# A helical minibinder for an O-methyltransferase

The target was an O-methyltransferase from Actinomycetaceae, possibly a single domain of the enzyme. Its binding site spanned helices and loops, mixing acidic side chains with exposed hydrophobic ones.

Target sequence: MADFVQAWAYAEEAVAEPEEIARARDLASEFGIKTISPASGNFLRLFIGAAGVRSAVEIGTGTGVSGLYLIGDGDLTLTTIDLDAEAQHYARDFFKAAGARAGKVRLINGASADILPRLATGSYDFVLLDGNPLEAEGDAAESLRLLRPGGTLVVAHALLGGKVADPARREDDVVSTRNLIKRLAQTEGIETSLLPVGDGLFIARVGGR

Starting binder, 72 residues: SKEELARELLEAFEKKAAEIIREFEKSGGSRVDLQLFQIKMGRALNRFKFALKALSQGKIPAFEAAFERLAR

The predicted pose of the binder on its target:
Amino acid sequence: MADFVQAWAYAEEAVAEPEEIARARDLASEFGIKTISPASGNFLRLFIGAAGVRSAVEIGTGTGVSGLYLIGDGDLTLTTIDLDAEAQHYARDFFKAAGARAGKVRLINGASADILPRLATGSYDFVLLDGNPLEAEGDAAESLRLLRPGGTLVVAHALLGGKVADPARREDDVVSTRNLIKRLAQTEGIETSLLPVGDGLFIARVGGR
Amino acid sequence: SKEELARELLEAFEKKAAEIIREFEKSGGSRVDLQLFQIKMGRALNRFKFALKALSQGKIPAFEAAFERLAR
């Protein structure tokens, strides 16, 4: 057990975070915003490159940590949604500082339940759920509609400090996350993997036929 | 002194918390209103804790930045 903890810390420390991401992460700490880990974020950046993702939706802008990893150096355009206007104000500045030109990142302030239905069916390659776990089942359902065949849905913080793995843990957010993972894994036409990187990344590939 | 700064920080938190409560009481109480209340109150509490920790560690610029944002 101690060897695995050391190995996980080693993997996280191996990521050299770009300056703007590190600053966004520092601000998120003051704001009390949970962020994906460096290893999780860098994995998603590499995945996006390898999979040729061009259009993505993110629920949970925060201060921009995950969004900055998603846009990376590539051609990806990002729509990012959050109820937290104060955090988004700083996220916009971090995206700009990272070189995101006009039209690269669309920040939308609002509840995901109100915003996602207005987005076009089958128009996106990738969706990241990095917001409120209690909204995640609804967000996931809308995300499946938004994704092209072969598109990818990712649920961040899929382990909630390991609580998701403990059937005795019955907090509403833990149960909601556990149920979402189970439902997606049991859905015909969806291939899934739960990765124990950071606080868990649950990956669901849609329409692989 | 650290004690004086900590008292001013607590007063700023109490004032901000009262403001957030009043805003929620004036809202319609919708699910979205509750989510916004939870975000704002959690933010204020976390800023208070963050600033207090920074003060205890002698990290004055971090303390001042968090305090300013809390009081704003």

All structures and binding outcomes described here came from computational prediction, and none was measured.

At the start, the binder's second helix ran from target Glu135 and Leu83, past Asp84 and Glu86, to the target's Ser29 to Gly32 stretch. The third helix also reached target Glu30 and Phe31. Each mutant was made from the running best, initially the starting design, and compared with it.

## R47K/F50Q

Predicted binding was reduced by R47K/F50Q. Binder Arg47 had rested against target Glu30 and Phe31 and formed salt bridges with Glu30 and Glu86, whereas lysine kept only the Glu86 bridge. Binder Phe50 had touched target Ser29 and Glu30; glutamine stayed against Glu30 and hydrogen bonded to its backbone, but left Ser29. Poorer packing from either replacement may explain the decline.

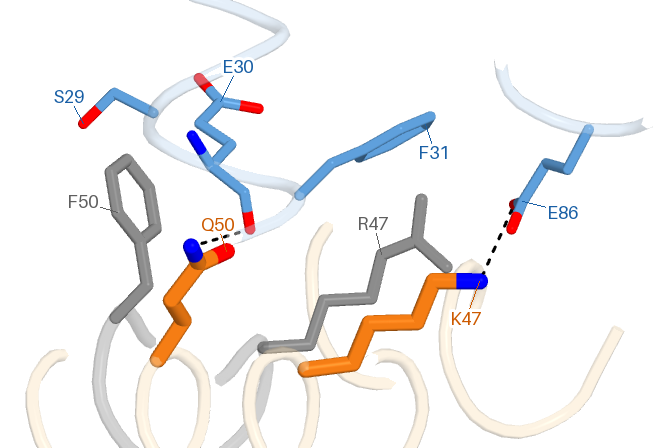
R47K/F50Q near target Ser29, Glu30, Phe31 and Glu86, with old side chains gray, new ones orange and target residues blue. In every panel, a dashed line is a polar contact in that particular model; the description keeps to bonds found in a majority of the models.

## R47N/A66Y

With R47N/A66Y, predicted affinity fell. The short Asn47 made none of arginine's target contacts, while Tyr66, in the third helix, lay against target Glu30 as alanine had. Binder Asn46 also exchanged its hydrogen bonds to the target backbone at Ser29 and Glu30 for one at Phe31.

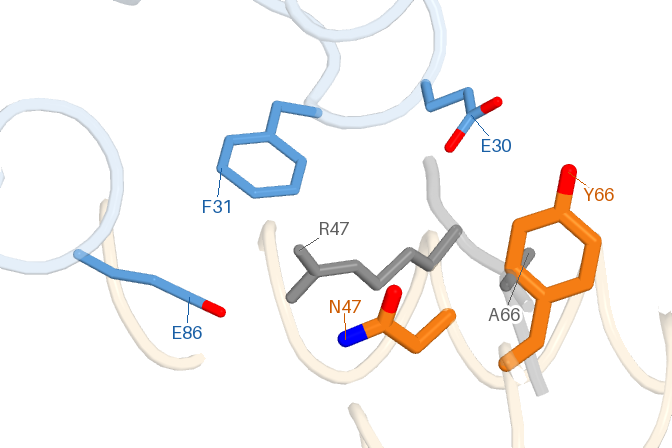
R47N/A66Y beside target Glu30, Phe31 and Glu86.

## L36I

L36I left predicted binding essentially unchanged and was not kept. Both isomers sat against target Leu83, suggesting that this hydrophobic contact on the second helix tolerated a shift in branching.

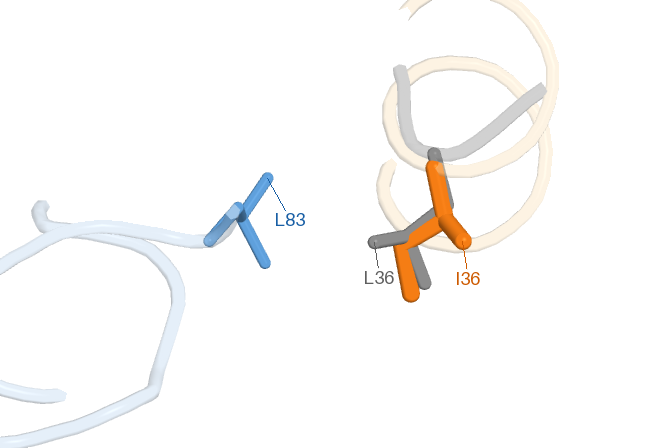
L36I next to target Leu83.

## L36A/R47L

The L36A/R47L mutant was predicted to bind much more weakly. Ala36 no longer reached target Leu83. Leu47 still touched target Glu30, but lost Phe31 and could offer no polar partner to the glutamates. Two parts of the interface suffered together, so their shares of the loss could not be separated.

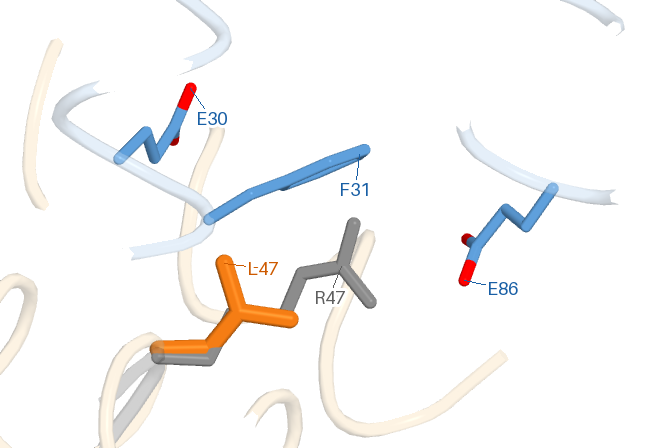
R47L with target Glu30, Phe31 and Glu86.

## R47Y/R69F

Predicted affinity decreased sharply with R47Y/R69F. Both binder arginines, on neighboring helices, had paired with target Glu30 and leaned on Phe31. The mutant could not be placed reliably on the target, so its contacts were unknown, although aromatic rings were plausibly poor partners for that carboxylate.

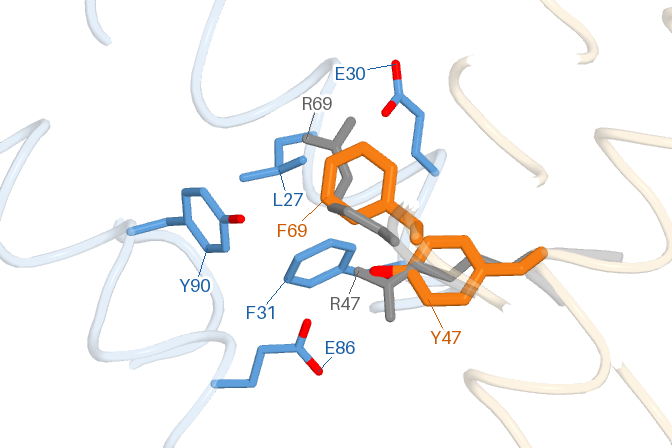
R47Y/R69F among target Leu27, Glu30, Phe31, Glu86 and Tyr90.

## N46S/A62K

Predicted binding was improved by N46S/A62K, which became the running best. Ser46 retained asparagine's hydrogen bonds to the target backbone at Ser29 and Glu30, and turned a simple contact with Gly32 into another backbone bond. A small hydroxyl may fit well where this target helix gives way to a loop.

In the third helix, Ala62 had made no lasting contact, but Lys62 formed a salt bridge with target Asp26. Either replacement, or both, could have produced the gain.

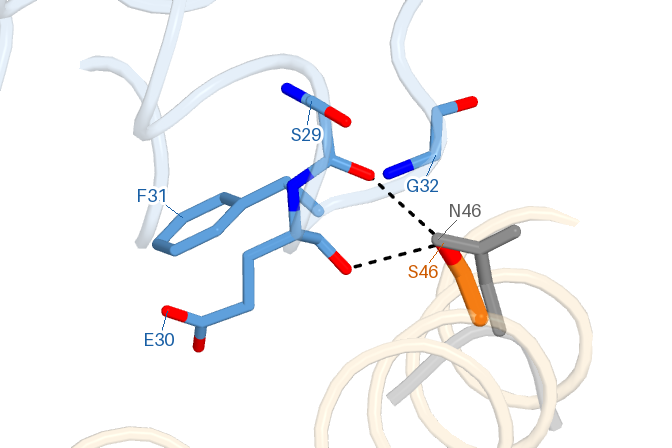
N46S beside target Ser29, Glu30, Phe31 and Gly32.

## R47G/F50L

R47G/F50L was expected to be a far weaker binder than the new running best. Glycine gave up all of Arg47's target contacts, and Leu50 kept target Glu30 but not Ser29. The bridge from binder Lys62 to target Asp26 also disappeared, as did the hydrogen bond from binder Gln35 to target Glu135. Glycine's flexibility may additionally have loosened the helix.

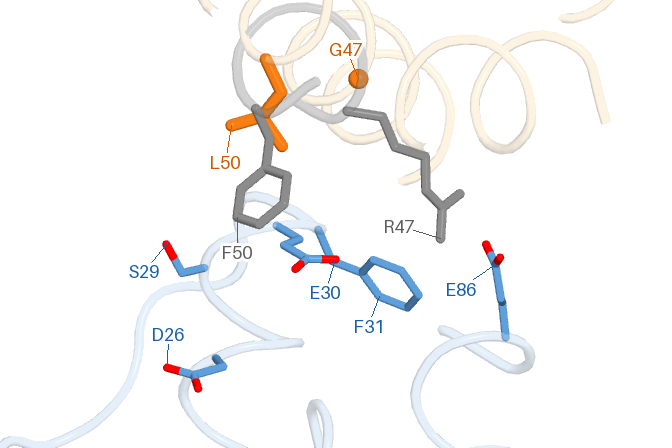
R47G/F50L with target Asp26, Ser29, Glu30, Phe31 and Glu86.

## Q35K

Q35K alone caused a large fall in predicted affinity. Lysine preserved glutamine's contact with target Leu83 but lost its hydrogen bond to Glu135, and no salt bridge took its place. Near this carboxylate, suitable geometry apparently mattered more than opposite charge.

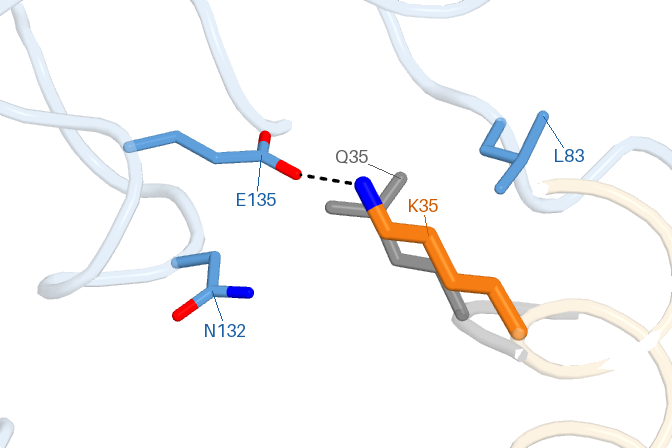
Q35K near target Leu83, Asn132 and Glu135.

## Q35M/R43E

Predicted binding was greatly reduced for Q35M/R43E, and the modelled arrangement of the complex was uncertain. Binder Arg43 had bridged target Asp84 and Glu86 while touching Phe31 and bonding to its backbone. Glutamate there would probably repel those acids, and methionine could not reproduce Gln35's hydrogen bond to target Glu135.

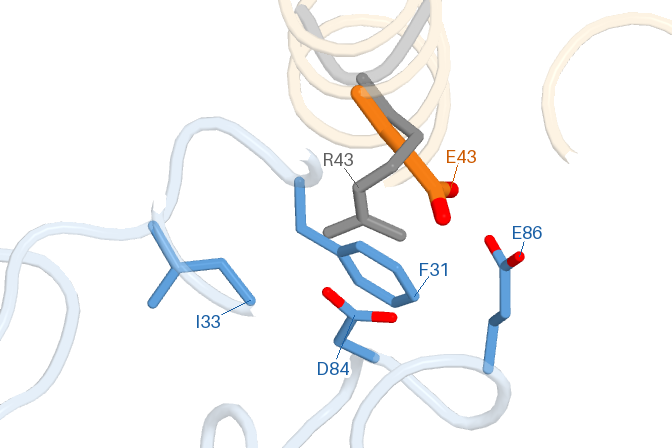
R43E, laid onto the earlier design's pose, with target Phe31, Ile33, Asp84 and Glu86.

## R43K

The single replacement R43K was predicted to bind far more weakly, with no trustworthy placement on the target. Positive charge was therefore not enough at this position. Arginine's flat guanidinium group donates hydrogen bonds in several directions, which probably let it link the target's acids to the Phe31 backbone as lysine could not.

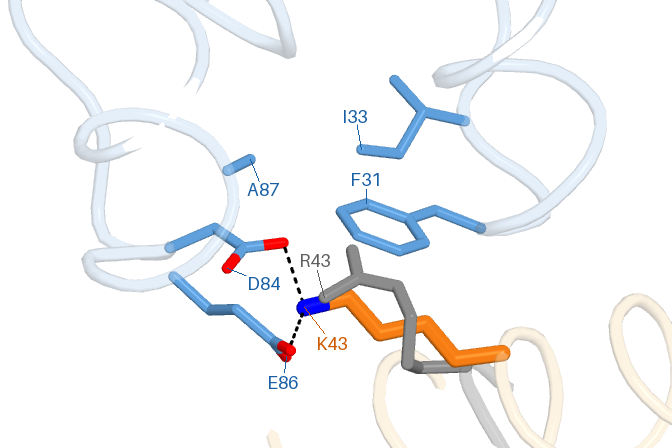
R43K among target Phe31, Ile33, Asp84, Glu86 and Ala87.

## R31E/R69K

For R31E/R69K, predicted affinity fell steeply, and the binder's position was too uncertain to assign contacts. Binder Arg31 had formed a salt bridge with target Glu135, and binder Arg69 with target Glu30. Charge reversal at position 31 likely introduced repulsion, although the lysine may also have contributed.

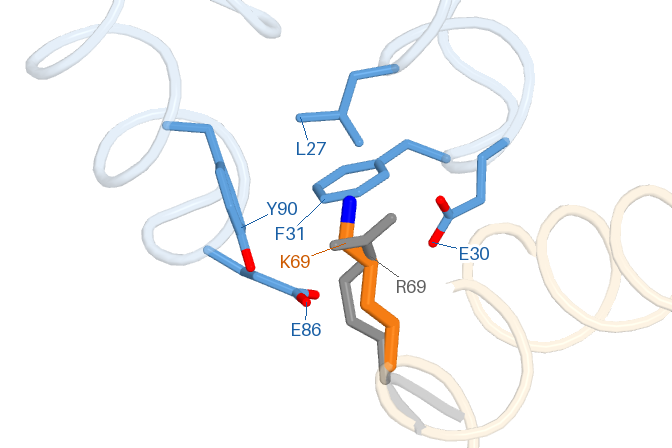
R69K, superimposed on the earlier design's pose, with target Leu27, Glu30, Phe31, Glu86 and Tyr90.

## R47Q

The R47Q mutant was predicted to bind more tightly and was carried forward as the running best. Glutamine surrendered arginine's salt bridges but remained against target Glu30 and Phe31. It hydrogen bonded to Glu30, and the backbones of the two residues bonded as well.

Nearby, binder Arg69 gained packing against target Leu27 and Tyr90, while binder Arg43 settled against target Glu86 and lost its bond to the Phe31 backbone. Position 47 thus seemed to reward close packing and hydrogen bonding without requiring charge. Its earlier replacements had all come in pairs, and none had shown the Phe31 contact.

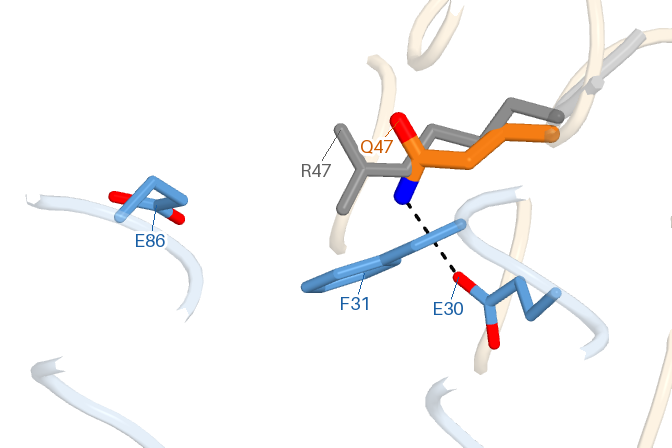
R47Q beside target Glu30, Phe31 and Glu86.

## Q35R/A66T

A large decrease in predicted affinity followed Q35R/A66T. Arg35 touched target Leu83 and Asn132 but, like lysine before it, lacked the hydrogen bond to Glu135. Thr66 added a hydrogen bond to target Glu30, while binder Ser46 lost its bonds to the target backbone. The parallel with Q35K pointed toward position 35 as the likelier cause.

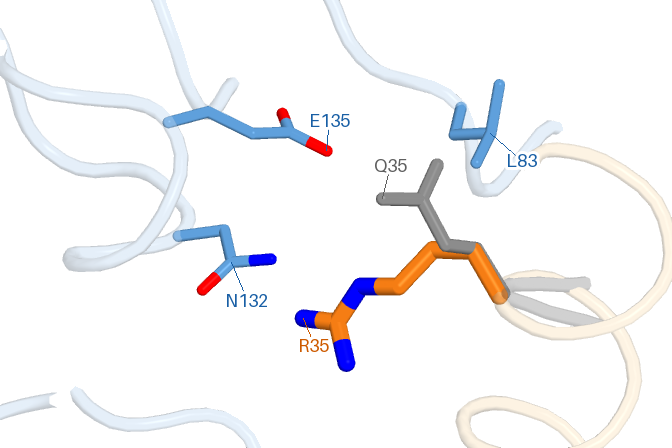
Q35R near target Leu83, Asn132 and Glu135.

## R69I

With R69I, the design was expected to be a much weaker binder. Arg69 had combined a salt bridge to target Glu30 with packing against Leu27, Phe31 and Tyr90. Isoleucine maintained none of these, presumably being too short to reach the hydrophobic patch, as well as uncharged.

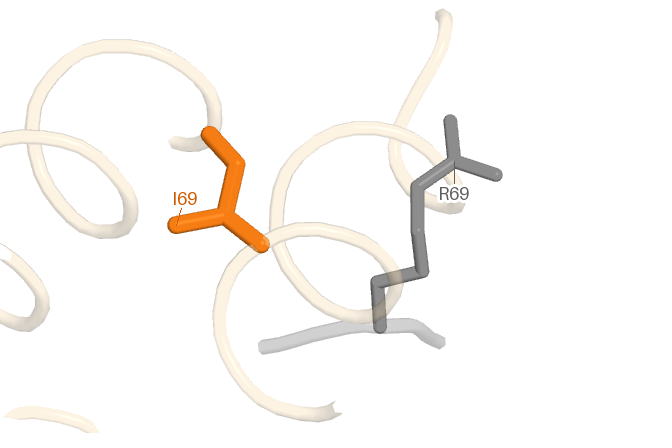
R69I, with the old binder laid onto the new pose.

## P61E/A66T

Predicted binding was about unchanged by P61E/A66T, and the running best stood. Neither proline nor glutamate at binder position 61 engaged the target steadily. Thr66 again hydrogen bonded to target Glu30, and binder Phe50 regained contact with target Ser29, without evident benefit.

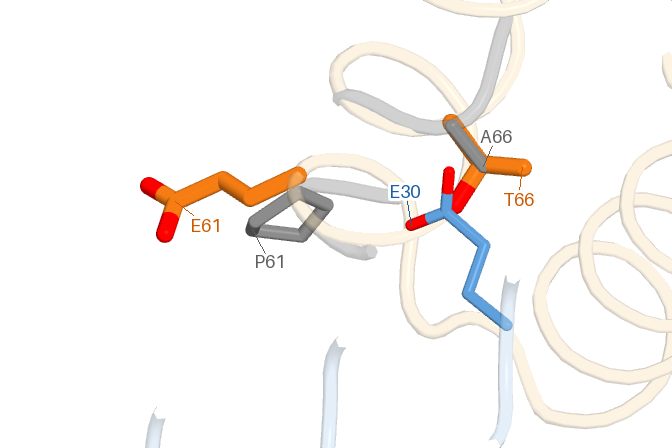
P61E/A66T with target Glu30.

## R31K/A66T

R31K/A66T held predicted affinity roughly level and was not adopted. Lys31 preserved the salt bridge to target Glu135, and Thr66 bonded to target Glu30. In contrast to binder position 43, position 31 appeared to accept either positive side chain.

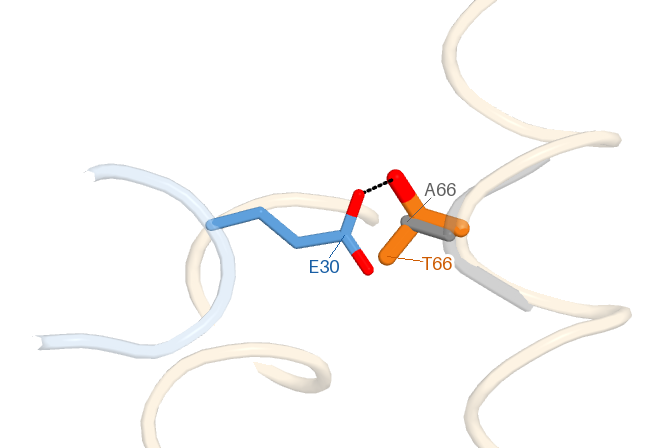
The A66T replacement of R31K/A66T beside target Glu30.

## A66T

On its own, A66T made no appreciable difference to predicted binding, so alanine stayed. Threonine added its hydrogen bond to target Glu30, while binder Arg69 shifted its packing from target Phe31 to Glu30. The contacts did not clearly explain why the extra bond brought no gain. This neutral result did support attributing the Q35R/A66T loss mainly to Arg35.

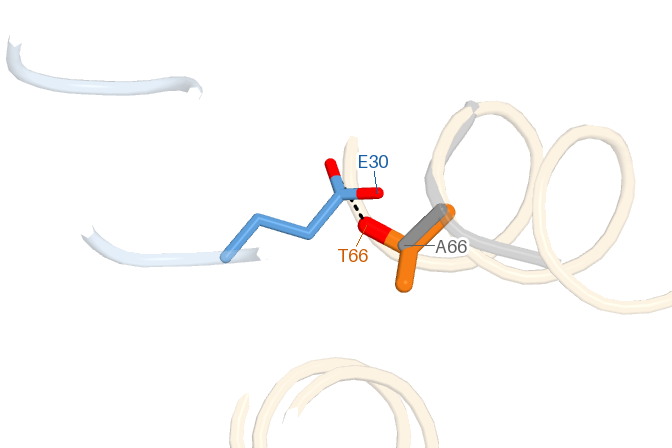
A66T next to target Glu30.

## The final design: N46S/R47Q/A62K

The best design overall carried N46S/R47Q/A62K. It was predicted to bind far more tightly than the start, with a confidently modelled interface. The bridge from binder Lys62 to target Asp26 was not among its steady contacts, leaving that lysine's contribution uncertain.

Final sequence: SKEELARELLEAFEKKAAEIIREFEKSGGSRVDLQLFQIKMGRALSQFKFALKALSQGKIPKFEAAFERLAR

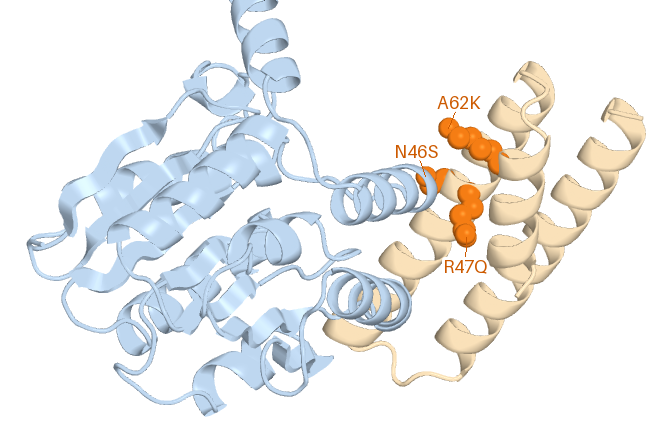
The final complex, with the target pale blue, the binder pale orange and side chains that differ from the start as orange spheres.

## What this target wants from a binder

The predictions favored arginine at binder positions 43 and 69, each combining a salt bridge with packing against target Phe31. They also favored Gln35 and a positive residue at position 31, both facing target Glu135. Around target Leu83, binder Val32, Leu36 and Ile39 supplied hydrophobic contact, with isoleucine equally acceptable at 36.

Along target Glu30 to Gly32, the preferred design used neutral hydrogen-bonding side chains, Gln47 and Ser46 (the latter introduced together with Lys62), with Phe50 alongside. Binder positions 61 and 66 tolerated glutamate and threonine, respectively.

The predictions argued against lysine at 43, isoleucine at 69 and positive side chains at 35. Evidence from paired replacements also disfavored acids at 31 or 43, alanine at 36, and residues at 47 that abandoned target Phe31. Although the site was acidic, positive charge appeared useful only where the side chain's shape and reach also fitted.